Student: How can a small helical binder cover a site where greasy side chains lie among polar groups and exposed backbone, when any polar group it buries must give up water? The target is a bacterial prephenate dehydratase domain-containing protein.

Target sequence: MISTKVHKEQAVMIVHTLGPKGTNCEKAGLLWLKNKGVRGEVRLYETLEEALLHVKSTENSVLLGCAVYPFLHQIVFENLADLKIIDSFVMPTYNMVFAAKQHTMASDIQIVASHPAPAHLAKLFSSQVQFVTSNAQAALACASNAADGCITTIKAADEHRLKVIKDFGEVPMCFTIHGLKSIEGGSR

Starting minibinder: SFLAQAIEYAEIMVRYASPEYRPAYRKALKELRELRREYGDSDDADDNPELRRRVEKIMSKLNPG

A model of the two together, with the target as the first chain:
């Protein structure tokens, strides 16, 4: 008698999300796979819109979104008929820090660069806040002497070899997992 | 239902979106919940073109720019 019991290899789950490599979305995808106990991989794209196209064309796929992605609501809304949120979770992201160039004295800090969102942290150190479009731009402004200090991520501060003066800790961020509804009926 | 999905999304975003966008999501969530009271969230609601249009209008106001 031939055994009909096949050791079913666990389906390989593919998490499609925003790149590049080394970002919080990649970390979140890997964390989600680990917590689900599912074999899988994370694939990275320049936009979540591009990632969604691959979710629709690839078996065993989900989209990982981020609550602060500017067009996430558009992705969700335009696909309500065939895409649903199947999970959400909070993960800590890179620490938010106040940083300056090496050898900067506290008395030398007058202009602090910050993205508007964390700018309340900049006001702890100066009344003069220069708004920038990203945490990376805040670190660049400081490194290039356009500002005396910055509110940025610890990763961006390290990349620009800035000294961390104050570490505010990890930023909790919500990530969403979206799957195709075809799981429920599956007809062509 | 798509109304239930829109409400679930708005509930997430009220808590976790960038702070400057949270008030718009709170308003959208209130309006979506009022639609749920009016139309329900059954499969019949998914087939209602007027409900779909009203949900689409609410959600379109959330574009950041």
């Amino acid at each position: 008698m031939i055994s009909t019991k096949v050791h079913k290899e666990q389906a390989v789950m593919i998490v499609h999300t925003l790149g590049p490599k080394g970002t919080n979305c990649e970390k979140a995808g890997l964390l989600w796979l680990k917590n689900k106990g599912v074999r899988g991989e994370v694939r990275l794209y320049e936009t979540l819109e591009e990632a969604l196209l691959h979710v629709k064309s690839t078996e065993n796929s989900v989209l990982l979104g981020c609550a602060v992605y500017p067009f996430l609501h558009q992705i969700v809304f335009e696909n309500l008929a065939d895409l649903k949120i199947i999970d959400s979770f909070v993960m800590p992201t890179y620490n938010m820090v106040f940083a300056a160039k090496q050898h900067t004295m506290a008395s030398d800090i007058q202009i602090v660069a910050s993205h508007p969102a964390p700018a309340h942290l900049a006001k702890l150190f100066s009344s003069q806040v220069q708004f920038v479009t990203s945490n990376a731009q805040a670190a660049l402004a400081c490194a290039s002497n356009a500002a005396d200090g910055c509110i940025t991520t610890i990763k961006a501060a390290d990349e620009h070899r800035l000294k961390v003066i104050k570490d505010f800790g990890e930023v909790p961020m919500c990530f969403t997992i979206h799957g195709l509804k075809s799981i429920e009926g599956g007809s062509r | 239902s798509f109304l239930a999905q829109a409400i679930e999304y708005a509930e997430i975003m009220v808590r976790y979106a960038s702070p400057e966008y949270r008030p718009a999501y709170r308003k959208a969530l209130k309006e979506l919940r009022e639609l749920r009271r009016e139309y329900g969230d059954s499969d019949d609601a998914d087939d209602n073109p007027e409900l779909r249009r009203r949900v689409e209008k609410i959600m379109s106001k959330l574009n950041p720019g």

Tutor: At the start, the binder's first helix lays Phe2, Gln5, Tyr9, Ile12, Met13 and Tyr16 along the site, while its third helix and tail meet the target around His73 and Phe77. Every structure and binding verdict here is computed, not measured.

Student: The first step changes the binder's tyrosine 16 to threonine and alanine 17 to serine. Is that affinity-enhancing, affinity-reducing or neutral?

Tutor: Affinity-reducing, by prediction. Binder Tyr16 rests against target Val90 and Cys174, and the adjoining loop residue, Ala17, grazes target Ala67 and Val68. The variant cannot be placed reliably. Small, polar threonine may cover too little of that nonpolar patch.

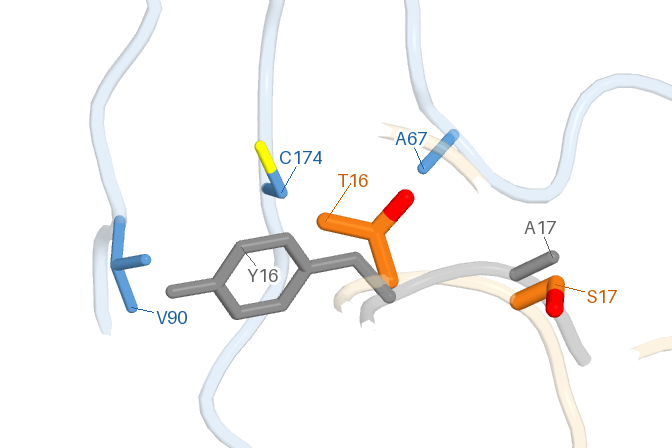
Tyrosine 16 to threonine and alanine 17 to serine, overlaid on the earlier pose, with old side chains gray, new ones orange, and target Ala67, Val90 and Cys174 blue. In every panel, a dashed line is a polar contact in that particular model; the text follows the consensus of the predictions, so the two can differ.

Student: Is tyrosine 16 to methionine with alanine 17 to isoleucine better than the start, worse or the same?

Tutor: Predicted worse, again without a dependable binding arrangement. Both replacements are hydrophobic, so greasiness alone seems insufficient. Methionine lacks the ring's flat face, and isoleucine may crowd the loop.

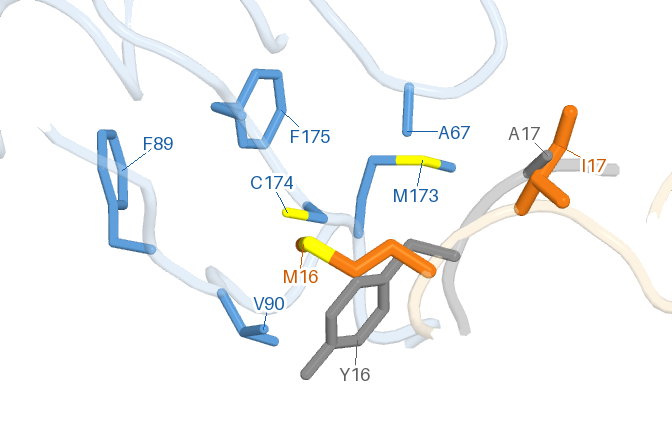
Tyrosine 16 to methionine and alanine 17 to isoleucine, overlaid on the earlier pose near target Ala67, Val90 and Cys174.

Student: Would phenylalanine 2 to arginine with glutamine 5 to methionine bind more weakly or more strongly?

Tutor: More weakly, the prediction says. Binder Phe2 covers target Leu80, while Gln5 lies along target Lys84 and hydrogen-bonds to the backbone of Ile85. The new contacts are uncertain, but arginine brings charge to a greasy spot, and methionine cannot replace that hydrogen bond.

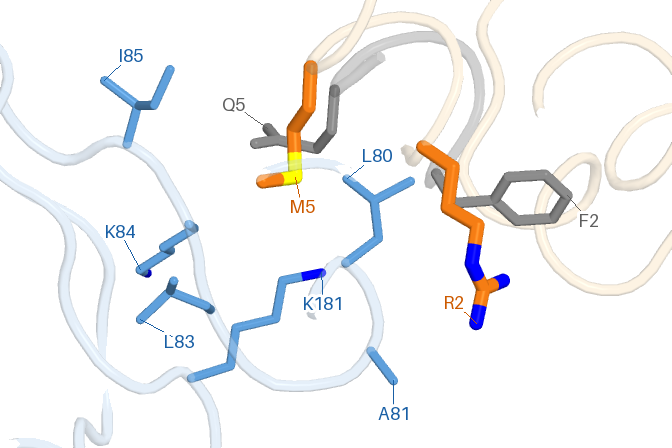
Phenylalanine 2 to arginine and glutamine 5 to methionine, with target Leu80, Lys84 and Ile85.

Student: How would you classify tyrosine 16 to valine, alanine 17 to serine and glutamate 56 to leucine?

Tutor: As reducing predicted affinity, with no clear placement. Binder Glu56, on the third helix, has no lasting target contact to lose. Valine's short reach toward target Val90 and Cys174 is a plausible cause, though the edits cannot be separated.

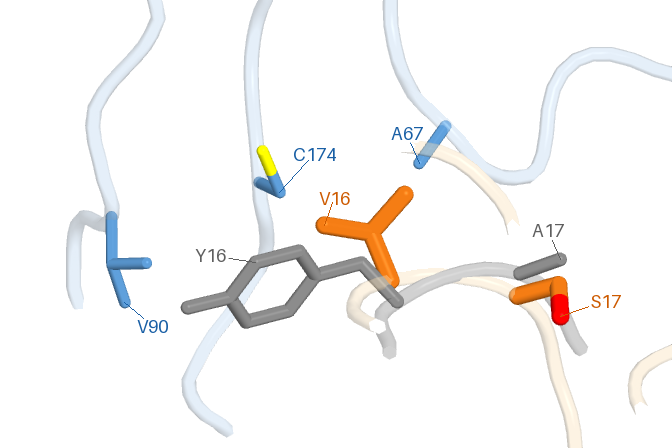
Tyrosine 16 to valine and alanine 17 to serine, overlaid on the earlier pose near target Ala67, Val90 and Cys174.

Student: What about just alanine 17 to isoleucine and glutamate 56 to leucine: better, worse or the same?

Tutor: Worse, as modelled. The fit is unresolved even with binder Tyr16 intact, so the earlier losses cannot be pinned wholly on removing its ring. Neither edited residue has much contact to begin with, and the contacts don't explain this result.

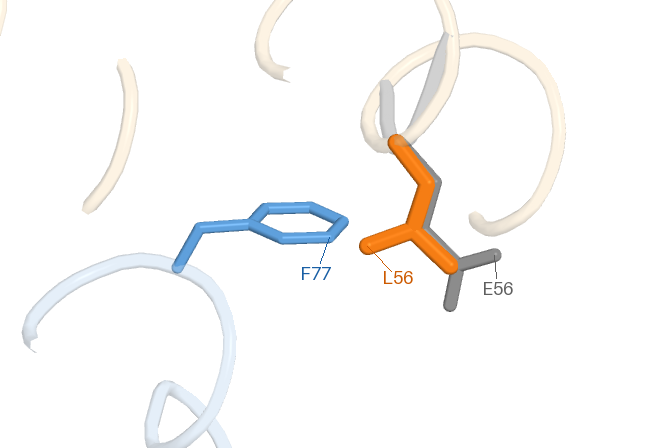
Glutamate 56 to leucine, overlaid on the earlier pose near target Phe77.

Student: Would leucine 62 to tyrosine, asparagine 63 to tyrosine and glycine 65 to arginine weaken binding or strengthen it?

Tutor: Probably neither; the predictions are roughly equal. The binder's Leu62 backbone and Asn63 lose their hydrogen bonds to target His73, and its Pro64 slips off that ring. In exchange, Tyr63 lies against target His73 and Phe77, and Arg65 brushes target Phe71 and Gln74, while Tyr62 finds no stable partner. Gains may offset losses, and the start remains the best design so far.

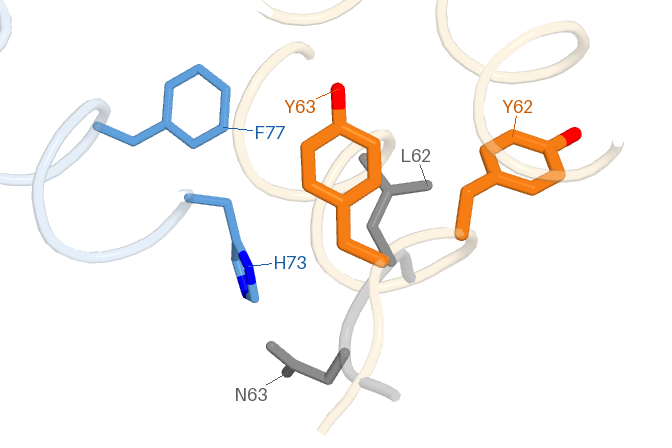
Leucine 62 and asparagine 63 to tyrosine near target His73 and Phe77, with the old binder overlaid on the new pose.

Student: Do alanine 6 to phenylalanine, isoleucine 12 to glutamate and asparagine 63 to alanine enhance affinity, reduce it or leave it alone?

Tutor: They are predicted to reduce it, leaving no trustworthy pose. Binder Ile12 sits against target Ile85 and Thr176, where burying glutamate's charge could be costly. Alanine also removes the asparagine that bonds to target His73, and phenylalanine adds bulk where Ala6 skims target Leu80.

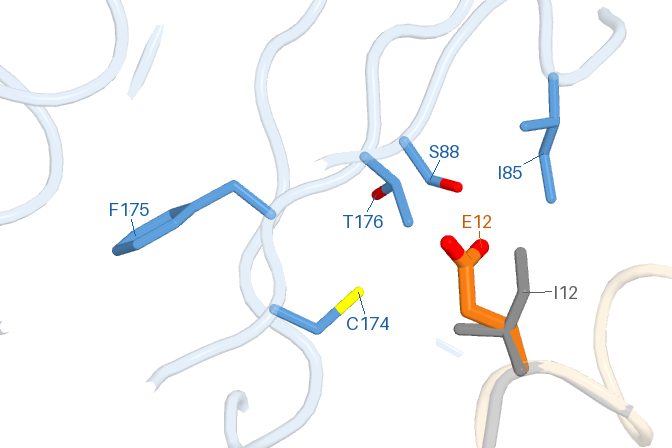
Isoleucine 12 to glutamate, overlaid on the earlier pose near target Ile85, Ser88 and Thr176.

Student: Is glutamine 5 to tyrosine, isoleucine 12 to valine and proline 64 to isoleucine a better combination, a worse one or the same?

Tutor: Worse in the prediction, with the new contacts undetermined. Tyrosine may not reproduce glutamine's bond to the target backbone, valine offers target Ile85 less surface, and the tail loses the rigid proline that meets target Pro70 and His73.

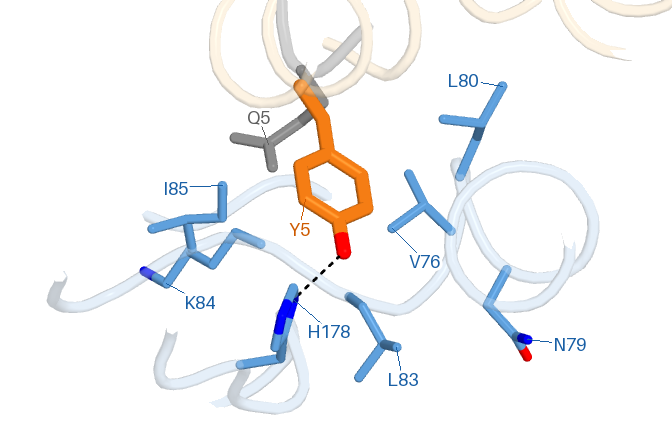
Glutamine 5 to tyrosine, with target Leu80, Lys84 and Ile85.

Student: Would tyrosine 9 to leucine with leucine 62 to tyrosine be weaker or stronger?

Tutor: Stronger, by prediction, and both edits carry forward. Binder Leu9 keeps tyrosine's contacts with target His73, Val76 and Ile85, but gives up Leu72 and the hydrogen bond to His73's backbone. Binder Met13 now reaches target Leu72, and binder Tyr25, on the second helix, hydrogen-bonds to His73. Position 62 loses its target contact, so I infer that the smaller leucine lets its neighbours settle in, though no variant isolates it.

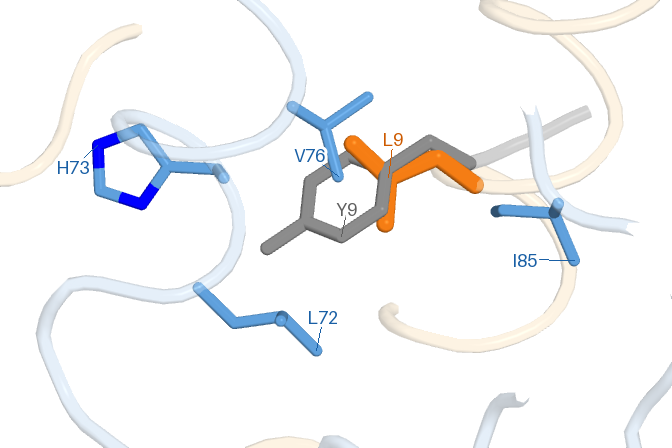
Tyrosine 9 to leucine, with target Leu72, His73, Val76 and Ile85.

Student: Against that design, how do you classify leucine 9 to tyrosine, serine 18 to proline and valine 55 to methionine?

Tutor: Affinity-reducing, as computed. Tyr9 regains its backbone bond and touches target Phe77, Pro18 in the loop firms up contact with target Val68, and Met55 grazes target Leu80. Yet binder Ile12, Met13 and Tyr25 lose their respective interactions with target Cys174, Leu72 and His73. Tyrosine may make its own contacts at its neighbours' expense.

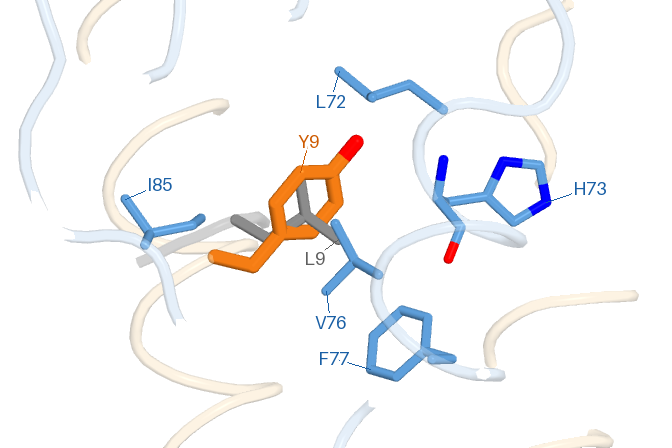
Leucine 9 to tyrosine, with target Leu72, His73, Val76, Phe77 and Ile85.

Student: Are valine 55 to methionine, methionine 59 to phenylalanine and tyrosine 62 to leucine better than the best design so far, worse or the same?

Tutor: Far better in predicted binding, and all three are kept. Met55 reaches target Phe77, which valine does not. Phe59 holds Phe77 and adds target His73, and the restored Leu62 also leans on His73. Elsewhere, binder Phe2 gains target Ala81, and binder Pro19 gains target Ala117. The third helix seems to cover both target rings more fully, with the credit belonging to the set.

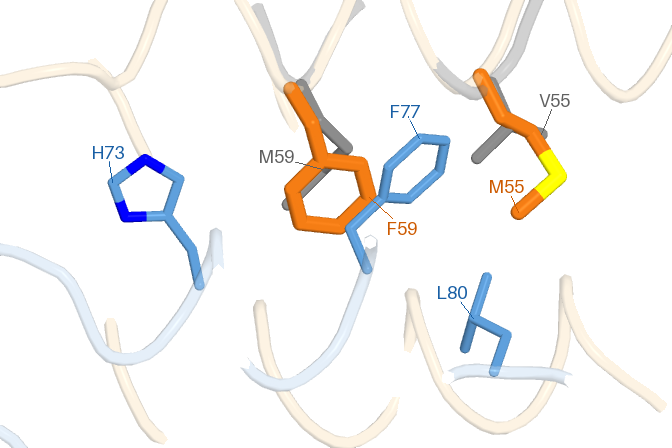
Methionine 59 to phenylalanine and valine 55 to methionine near target His73, Phe77 and Leu80, with the old binder overlaid on the new pose.

Student: Would tyrosine 16 to tryptophan, phenylalanine 59 to glutamate and asparagine 63 to threonine weaken or strengthen binding?

Tutor: They are expected to strengthen it, making this the best design so far. Trp16 retains target Val90 and Cys174, and its larger ring extends to Pro172. Glu59 still lies against target Phe77 and now hydrogen-bonds to His73, while Thr63 gives up asparagine's bond and only brushes target His73 and Gln74. Broader coverage and a new polar partner for the histidine could both contribute.

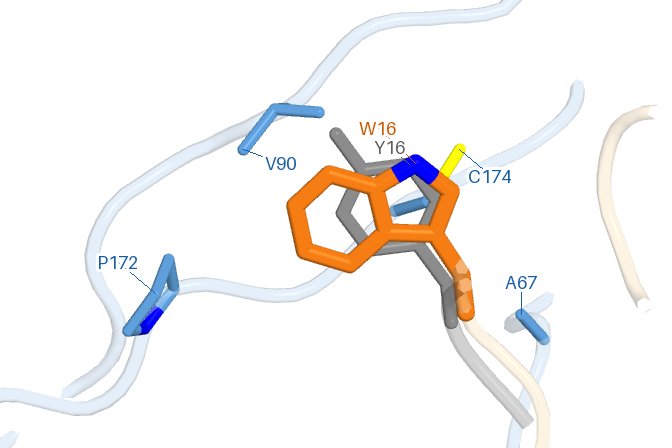
Tyrosine 16 to tryptophan, with target Ala67, Val90, Pro172 and Cys174.

Student: Take leucine 9 to phenylalanine, tryptophan 16 to serine and alanine 17 to serine. Enhancing, reducing or neutral?

Tutor: Predicted affinity falls. Phe9 meets the same target residues that Leu9 now does: Leu72, His73, Val76, Phe77 and Ile85. Ser16 keeps only target Cys174, Ser17 loses alanine's light contacts, and binder Ile12 replaces Glu8 against target Ile85. Uncovering target Val90 and Pro172 seems the likeliest cost.

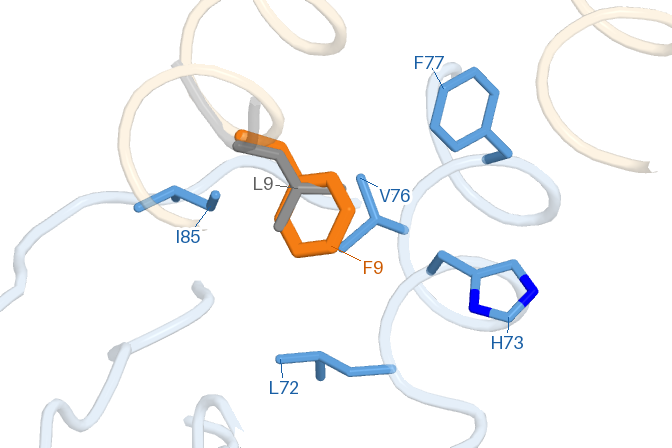
Leucine 9 to phenylalanine, with target Leu72, His73, Val76, Phe77 and Ile85.

Student: And glutamine 5 to methionine, glutamate 8 to aspartate and leucine 9 to phenylalanine: better, worse or the same?

Tutor: About the same, as modelled, so none is kept. Binder Gln5, which in the best design so far bonds to the backbone of target Leu80, gives way to a methionine lying against target Leu80, Lys84 and Lys181. The shorter Asp8 loses target Ile85, and Phe9 again matches leucine's contacts. Phenylalanine looks tolerable here, which points toward the serines in the previous step.

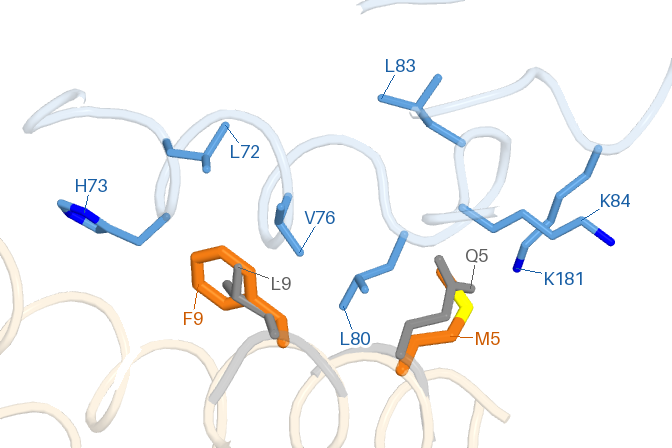
Leucine 9 to phenylalanine and glutamine 5 to methionine, with target Leu72, His73, Val76, Leu80, Lys84 and Lys181.

Student: Would tryptophan 16 to leucine, glutamate 59 to leucine and threonine 63 to histidine bind more weakly or more strongly?

Tutor: Far more weakly, by prediction, and no reliable arrangement emerges. The binder gives up both its broad ring over target Val90, Pro172 and Cys174 and its carboxylate partner for target His73. Those losses may compound, and the bulkier histidine in the tail could matter too.

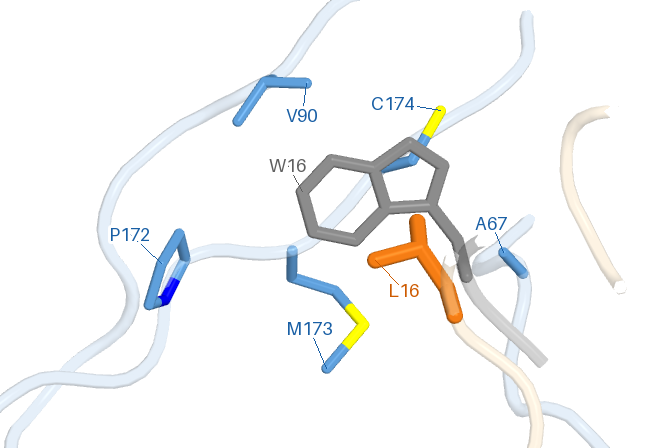
Tryptophan 16 to leucine, with target Val90, Pro172 and Cys174.

Student: Is phenylalanine 2 to glycine with isoleucine 12 to leucine and glutamate 59 to leucine better, worse or the same?

Tutor: Predicted worse. Gly2 loses target Ala81, scarcely reaches Leu80 and may loosen the binder's helix. Leu12 meets target Ser88 instead of Thr176, and Leu59 keeps target Phe77 without the bond to His73. Any of these could contribute.

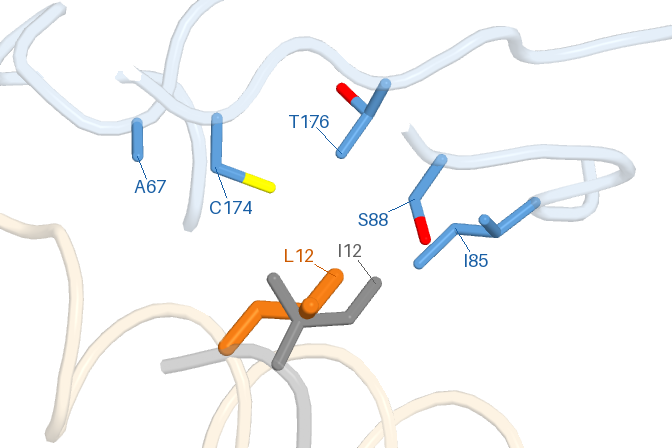
Isoleucine 12 to leucine, with target Ile85, Ser88 and Thr176.

Student: Which design ranks highest overall?

Tutor: The one from the twelfth step, predicted to bind far better than the start and with a confidently modelled interface. It carries tyrosine 9 to leucine, tyrosine 16 to tryptophan, valine 55 to methionine, methionine 59 to glutamate and asparagine 63 to threonine, with position 62 back at leucine.

Its sequence: SFLAQAIELAEIMVRWASPEYRPAYRKALKELRELRREYGDSDDADDNPELRRRMEKIESKLTPG

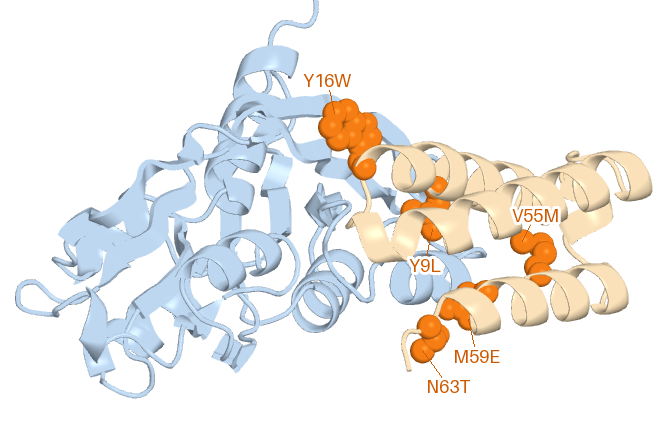
The whole final complex, with the target pale blue, the binder pale orange and side chains that differ from the start as orange spheres.

Student: So what does this target want from a binder?

Tutor: The edits come in groups, so preferences at single positions are inferences. On the binder's first helix, the predictions favor a nonpolar stripe: Phe2 over target Leu80 and Ala81, leucine or perhaps phenylalanine at 9 against target Val76 and Ile85, Ile12 by target Thr176, and Met13 on target Ala67. It ends in a broad aromatic at 16, preferably tryptophan, over target Val90, Pro172 and Cys174. Binder Gln5 adds a hydrogen bond to the target backbone, though methionine can be tolerated there.

Around target His73 and Phe77, the predictions favor cover from binder Tyr25, Met55 and Leu62, with Glu59 as a polar partner for the histidine. They disfavor combinations that remove the ring at 2 or 16, replace Ile12 or the small Ala17, or return tyrosine to position 9.